# Interface chemistry of a minibinder for a Lactobacillaceae acyltransferase

The target is an acyltransferase from Lactobacillaceae, possibly a single domain of the protein. Its site comprises a β-strand, the adjoining loops and flanking helices rich in nonpolar residues.

Target sequence: MNVAFGLLSSYQNQGALADNVLIGLGTNGPFSMGDLDRLMNQVGKKRHVFWINTHVPTRQWQDQVNSLLDQAQKHYDNLTVINWYRYSKNHPNWFYQDKTHPTPKGSKYYSAYIVKTIVKHAKF

Starting 72-residue minibinder: DLADLVEEEMTFEAAGETYTLKVLPNLGKSVGAARFSLGKKPLILVYEADERPLMKDVLKAKTEAVEAKRAQ

Computed backbone of the complex, before any changes:
């Protein structure tokens, strides 16, 4: 999370932070509600955040991260969770043997679902 | 200064046009970032560094979705 805050600050300091932010964090480790609150405060209420949840069934933090994102979506009206977990959980053939890394087929569905969700939610 | 963001370019083709996106290299960091557009609306993507190939597919898919929508 600290690296993410630094990258966002670099965009902000140069006036380059967009009105829409897409976050794909949580696959490699958990974060706290405090970390999420800090990110949302840094981005501000006038920007919209799309956050992709996790499909990492071999990792103990999957449910914690996904539950935290579900809670945060109810608290922040400018946060949309892209529910990759629910979309993908019944498709084991979209993943390699580690059950986490998408195959080329899985990557196609991952990418399409993210773009579809963003397009549907934002006025594009 | 944009030079402080040291971005690398990624190109892809859709509907006979070449698109260029600017991606921040993750140079040994755990998290990367990229700038891209969906239609006319810019976005900042923040991602796990080891998922960078997957995020390139997201950037590629956004162009195809925008063009399919406009063709209808």
């Amino acid at each position: 999370m600290n690296v993410a805050f630094g990258l966002l600050s670099s965009y902000q300091n140069q006036g380059a932070l967009a009105d829409n932010v897409l976050i794909g964090l949580g696959t490699n480790g958990p974060f706290s509600m405090g970390d999420l609150d800090r990110l949302m405060n840094q981005v501000g209420k006038k920007r919209h955040v799309f956050w992709i949840n996790t499909h990492v069934p071999t990792r103990q933090w999957q449910d914690q991260v996904n539950s935290l994102l579900d809670q945060a979506q109810k608290h922040y009206d400018n946060l949309t969770v892209i529910n990759w977990y629910r979309y993908s959980k019944n498709h084991p053939n979209w993943f390699y043997q580690d059950k986490t890394h998408p195959t080329p087929k899985g990557s196609k569905y991952y990418s399409a679902y993210i773009v579809k969700t963003i397009v549907k939610h934002a006025k594009f | 200064d944009l030079a402080d963001l040291v971005e690398e370019e990624m190109t892809f083709e859709a509907a006979g046009e070449t698109y260029t996106l600017k991606v921040l290299p993750n140079l040994g960091k755990s998290v990367g970032a990229a700038r891209f557009s969906l239609g006319k609306k810019p976005l900042i993507l923040v991602y796990e560094a080891d998922e960078r190939p997957l995020m390139k597919d997201v950037l590629k898919a956004k162009t195809e979705a925008v063009e399919a929508k406009r063709a209808q």

Binder Ile44 and Val46 pair through backbone hydrogen bonds with the target strand spanning Asn20 to Gly24, while the binder's helix rests against the target helix bearing Tyr110. All structures come from modelling, and the effects on binding are predicted from them rather than measured. Every replacement is made in the binder.

## Trial 1

In p.Ala34Arg/p.Leu43Met/p.Tyr47Met, the original leucine contacts target Asn20 and Ile118, the alanine grazes target Tyr11, and the tyrosine grazes target Gly24 and Leu25. Introduced together, the replacements compromise predicted affinity. The complex cannot be modelled reliably, leaving the cause unresolved.

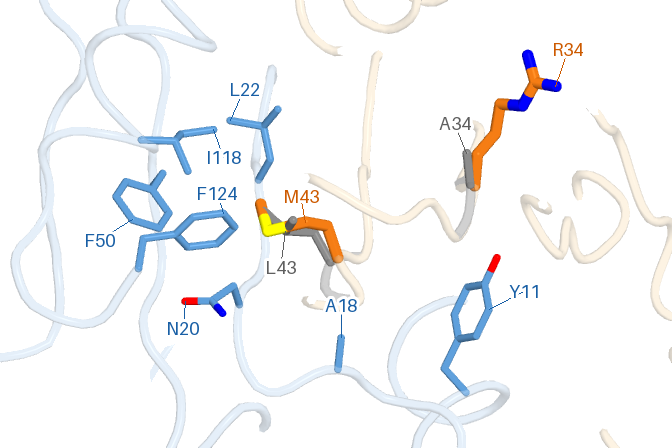
Replacements p.Leu43Met/p.Ala34Arg, with old side chains gray, new ones orange, and target residues including Tyr11, Asn20 and Ile118 blue. Each close-up shows one of several predicted models, with close polar atoms joined by dashes; the text goes by what most predictions agree on, which may be fewer bonds.

## Trial 2

The replacement p.Lys29Val alters a loop residue resting on target Val3. With valine, predicted binding holds steady. Contact with target Val3 becomes marginal, suggesting that it contributes little, and the starting design is retained.

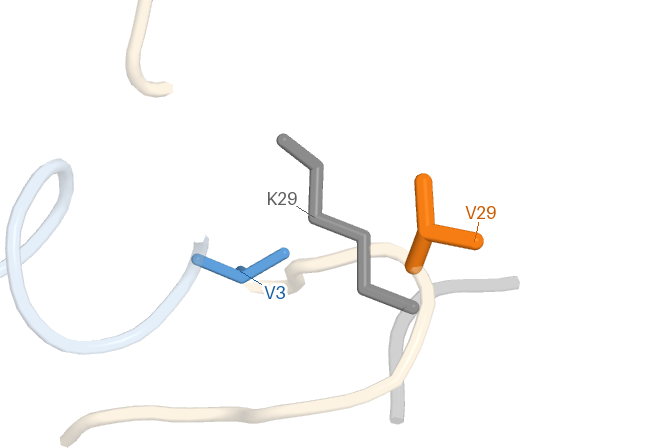
Replacement p.Lys29Val beside target Val3.

## Trial 3

In p.Lys41Gln, the outgoing strand lysine touches target Lys123 and Phe124 and hydrogen-bonds to the former's backbone. This variant is predicted to bind far more tightly and becomes the best design so far. Glutamine only brushes target Phe124, but binder Ala34 gains a backbone hydrogen bond to target Tyr11, and binder Leu43 and Ile44 reach target Val21. The benefit may reflect this wider resettling.

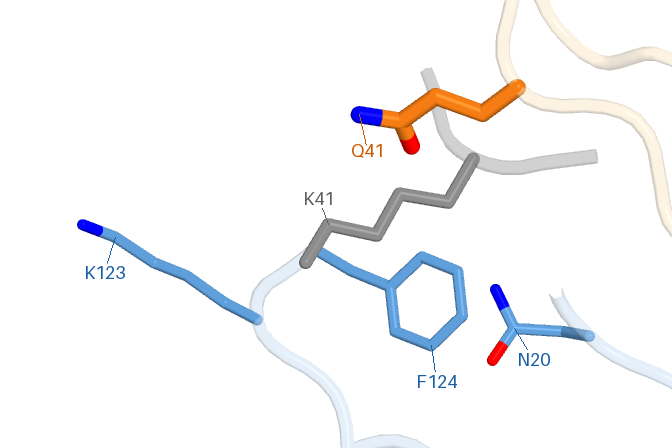
Replacement p.Lys41Gln with target Asn20, Lys123 and Phe124.

## Trial 4

The replacement p.Arg35Ser shortens a strand residue lying against target Tyr11. It gives a severely compromised predicted affinity. Serine scarcely reaches that tyrosine, and binder Ala34 loses its bond to it, so a long side chain probably helps cover the ring.

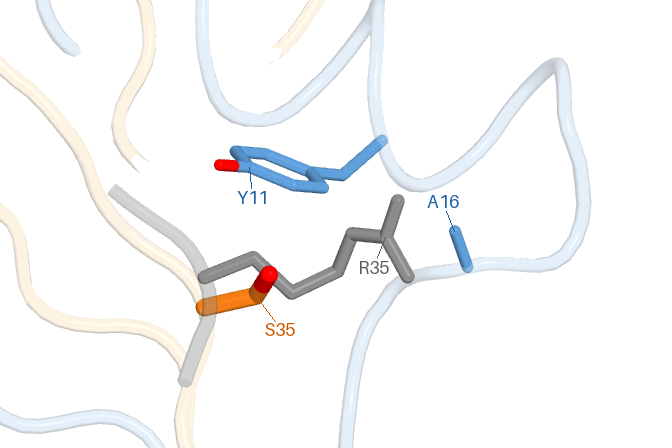
Replacement p.Arg35Ser with target Tyr11 and Ala16.

## Trial 5

In p.Arg35Gln/p.Glu48Asp/p.Glu51Asp, the arginine contacts target Tyr11, binder Glu48 hydrogen-bonds to the target backbone from Gly26 to Asn28, and binder Glu51 skims target Gly24 and Thr27. With these replacements, predicted binding weakens. Binder Asp48 keeps the loop bonds, whereas glutamine largely leaves the tyrosine. Shorter reach may matter, but the effects are not separated.

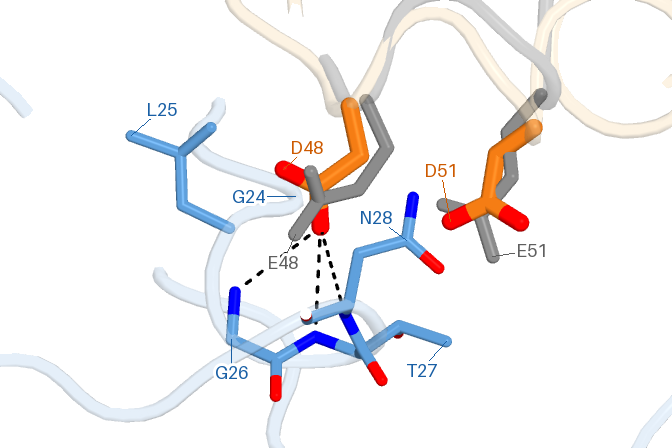
Replacements p.Glu48Asp/p.Glu51Asp along target Gly24 to Asn28.

## Trial 6

The set p.Leu43Trp/p.Glu48Leu/p.Asp50Tyr changes a leucine touching target Asn20 and Val21, the loop-binding glutamate, and an aspartate bonded to target Asn28. The variant is predicted to bind far more loosely. No dependable arrangement emerges, although crowding and lost polar bonds are plausible causes.

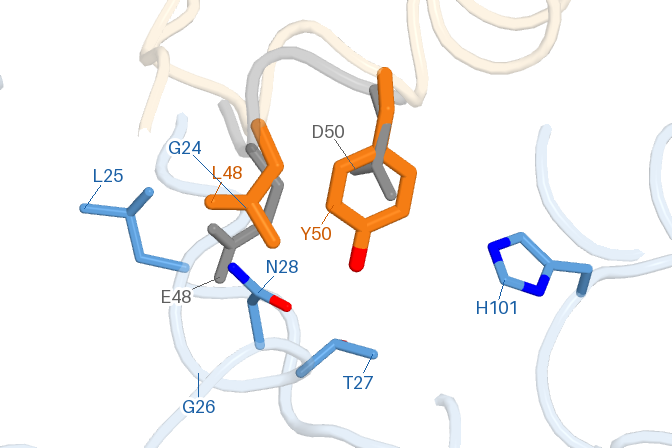
Replacements p.Glu48Leu/p.Asp50Tyr with target Gly24 to Asn28 and His101.

## Trial 7

In p.Leu45Asn/p.Ala65Arg, the strand leucine meets target Leu22 and the helix alanine grazes target Val115. Introduced together, they greatly compromise computed affinity. Asparagine keeps the contact and adds a bond to that leucine's backbone, while arginine finds no stable partner. Polar groups may be costly beside these nonpolar residues.

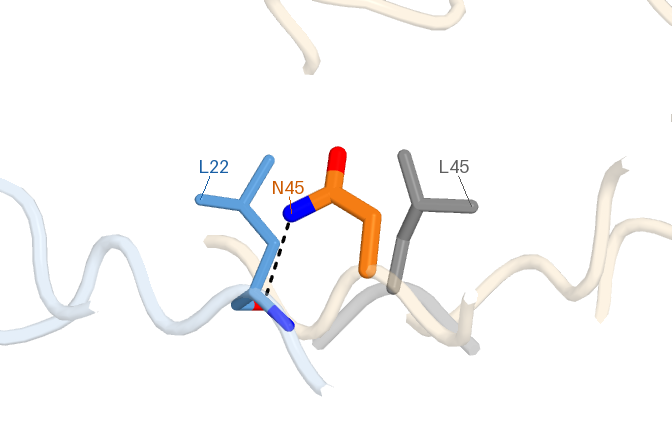
Replacement p.Leu45Asn beside target Leu22.

## Trial 8

The pair p.Val31Thr/p.Pro42Ser alters two strand residues: valine contacts target Val3, Ala4 and Leu25, and proline contacts target Ala18. With both, predicted binding improves, and they are carried forward. Threonine trades target Leu25 for Leu7, serine makes only light contact, and binder Glu48 and Asp50 gain hydrogen bonds to target Gly24 and His101, respectively. Removing proline may ease strand pairing, though neither replacement is tested alone.

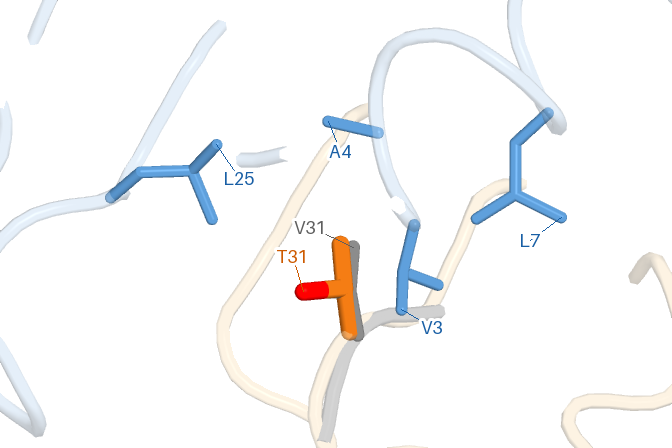
Replacement p.Val31Thr among target Val3, Ala4, Leu7 and Leu25.

## Trial 9

Before p.Gln41Lys/p.Ala61Glu/p.Ala65Val, glutamine engages target Lys123 and Phe124, binder Ala61 meets target Ser111, and binder Ala65 skims target Val115. This variant is expected to bind much more loosely. Both new helix residues press on target Val115, while binder Ala34 and Leu43 lose contacts. Added bulk beneath the helix may disturb the sheet's fit.

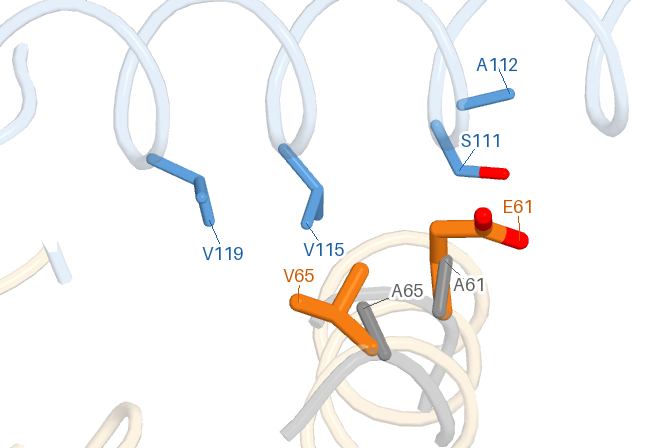
Replacements p.Ala61Glu/p.Ala65Val facing target Ser111, Ala112, Val115 and Val119.

## Trial 10

Alone, p.Gln41Lys exchanges the glutamine that bonds to the target Lys123 backbone and touches target Phe124. Predicted affinity is conserved, and the best design so far stands. Lysine makes the same contacts, so glutamine's earlier advantage apparently depends on the surrounding sequence.

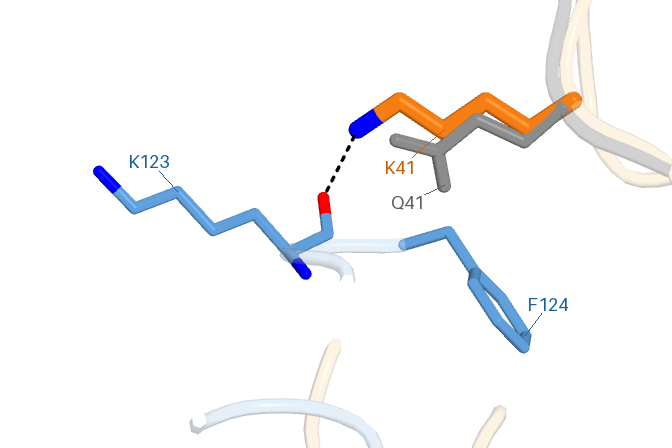
Replacement p.Gln41Lys beside target Lys123 and Phe124.

## Trial 11

The replacement p.Glu48Asp shortens the strand residue bonded to the target backbone from Gly26 to Asn28. With aspartate, modelled binding weakens sharply. Of those bonds, only that to target Thr27 survives, and binder Asp50 releases target His101. Glutamate probably spans the gap more comfortably, although aspartate manages it in trial 5, also with weaker predicted binding.

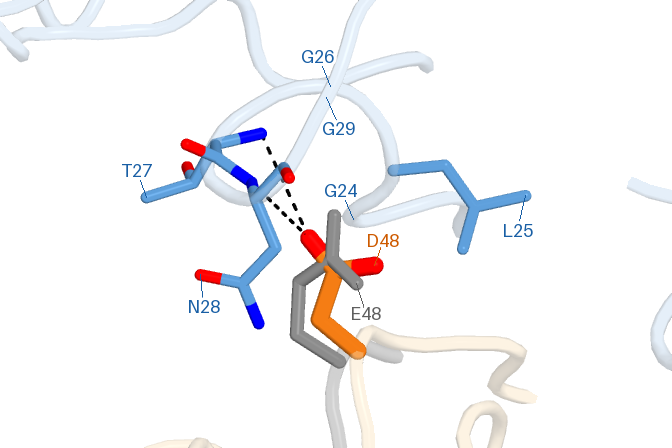
Replacement p.Glu48Asp along target Gly24 to Gly29.

## Trial 12

In p.Asp4Asn/p.Tyr47Phe, the loop aspartate lightly touches target Gln14, and the strand tyrosine skims target Gly24 and Leu25. The variant is predicted to bind more loosely. Asparagine has no persistent partner, phenylalanine sits much as tyrosine does, and binder Thr31 loses target Leu7. These shifts offer no clear explanation.

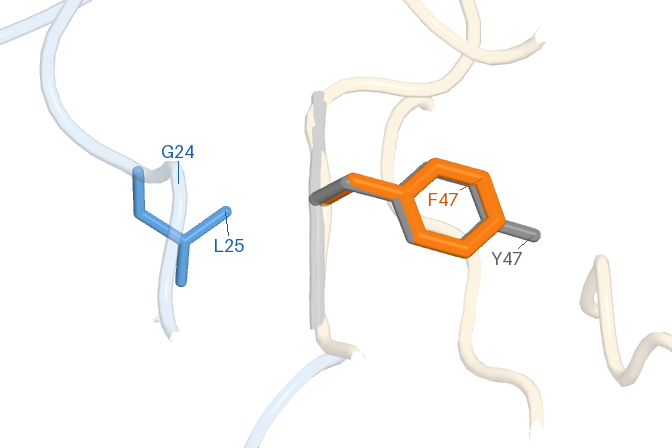
Replacement p.Tyr47Phe beside target Gly24 and Leu25.

## Trial 13

The pair p.Asp4Leu/p.Ser42Phe changes the same aspartate near target Gln14 and a serine bordering target Ala18 to Asn20. Introduced into the binder, it lowers predicted affinity. Phenylalanine rests on target Ala18, leucine makes no lasting contact, and binder Glu48 loses its backbone pairing with target Gly24. Either the lost charge or the added bulk could be responsible.

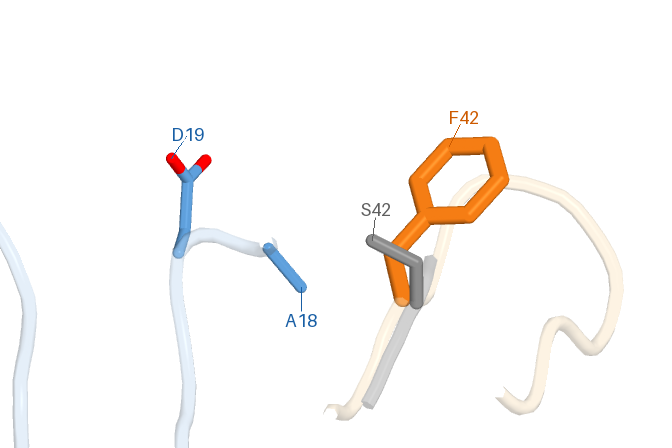
Replacement p.Ser42Phe with target Ala18 and Asp19.

## Trial 14

In p.Pro25Tyr/p.Gln41Lys/p.Tyr47Phe, the strand proline has no regular target partner, glutamine engages target Lys123 and Phe124, and tyrosine skims target Gly24 and Leu25. With this set, predicted binding improves, giving a new best design so far. Binder Tyr25 only grazes target Leu7, but binder Asn26 reaches target Val3, and binder Ala33 and Arg35 hydrogen-bond to target Tyr11 and Ala16, respectively. Proline removal may let the sheet settle, although its contribution is not isolated.

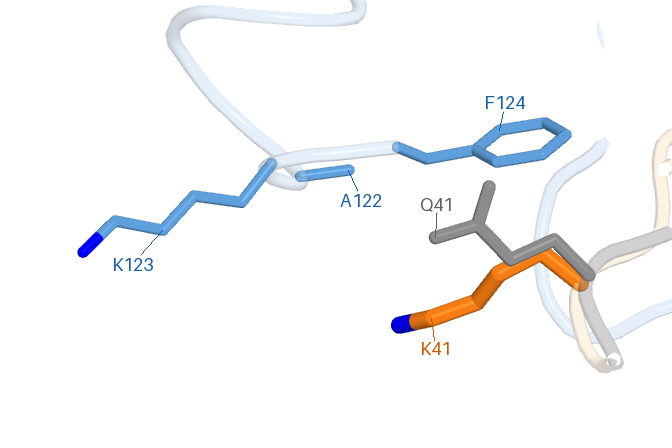
Replacement p.Gln41Lys with target Ala122, Lys123 and Phe124.

## Trial 15

Before p.Tyr25Trp/p.Ala34Tyr/p.Leu43Val, tyrosine brushes target Leu7, alanine's backbone bonds to target Tyr11, and leucine contacts target Asn20, Val21 and Phe124. The variant is predicted to bind far more loosely. Tryptophan finds no steady partner, the backbone bond disappears, and valine retains only target Asn20. These losses suggest a poorer steric fit, without singling out one replacement.

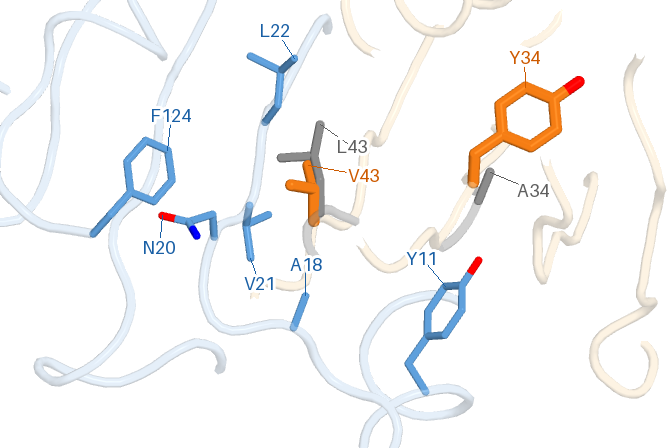
Replacements p.Leu43Val/p.Ala34Tyr with target Tyr11, Asn20, Val21 and Phe124.

## Trial 16

The replacement p.Ala61Glu enlarges a helix residue touching target Ser111. It leaves computed affinity essentially unchanged and is not retained. Glutamate also reaches target Ala112 and Val115, but the cost of partly burying a charge may offset that contact.

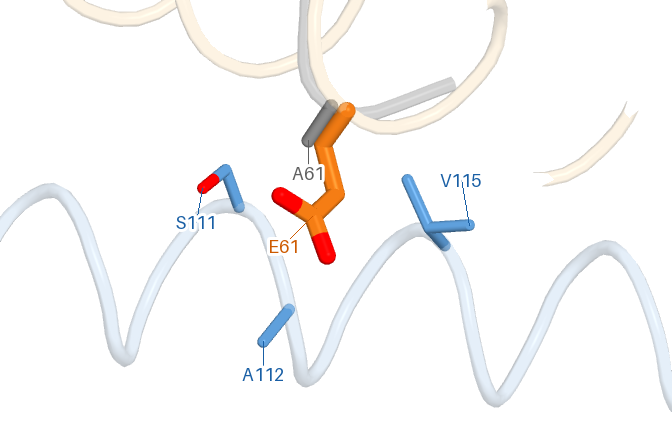
Replacement p.Ala61Glu facing target Ser111, Ala112 and Val115.

## Trial 17

In p.Ala65Ser, the original helix alanine just reaches target Val115. With serine, predicted binding holds steady, and alanine stays. Serine lightly touches target Val115 and Val119, consistent with room for a small residue.

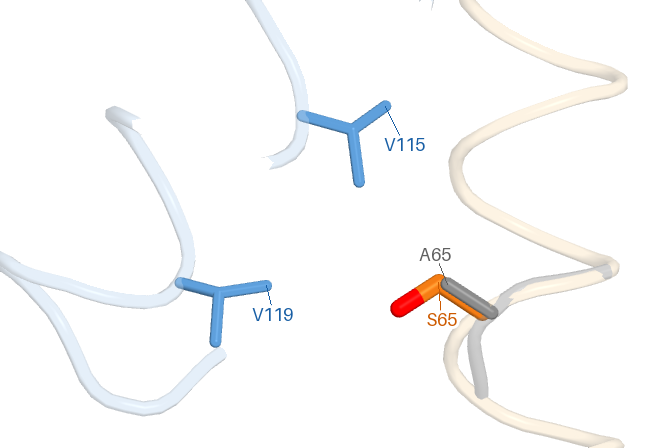
Replacement p.Ala65Ser near target Val115 and Val119.

## The resulting design and the target's preferences

The overall best design comes from trial 14 and is predicted to bind far more tightly than the start. It carries p.Pro25Tyr/p.Val31Thr/p.Pro42Ser/p.Tyr47Phe, with binder position 41 restored to lysine.

Final sequence: DLADLVEEEMTFEAAGETYTLKVLYNLGKSTGAARFSLGKKSLILVFEADERPLMKDVLKAKTEAVEAKRAQ

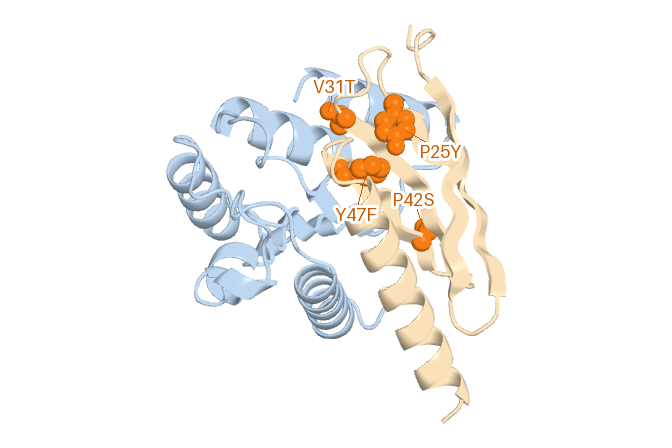
The final complex, with the target pale blue, the binder pale orange and side chains that differ from the start as orange spheres.

The predictions favor a nonpolar binder strand, Leu43 to Val46, paired with target Asn20 to Gly24 and followed by binder Glu48 and Asp50 bonding to the adjacent target loop. Around target Tyr11, they favor the long binder Arg35 and probably a small residue at 34. Binder Leu54, Met55 and Val58 cover target Tyr110, although no trial varies them.

In the binder, proline removal at 25 and 42 accompanies predicted gains, though only in combinations. Position 41 accepts lysine or glutamine depending on context, 29 tolerates valine, 61 glutamate and 65 serine. The clearest changes to avoid are shortening Arg35 or Glu48. Combined replacements also caution, less conclusively, against replacing Asp4 or Leu43, making position 45 polar, or placing bulky residues at 34 or 65.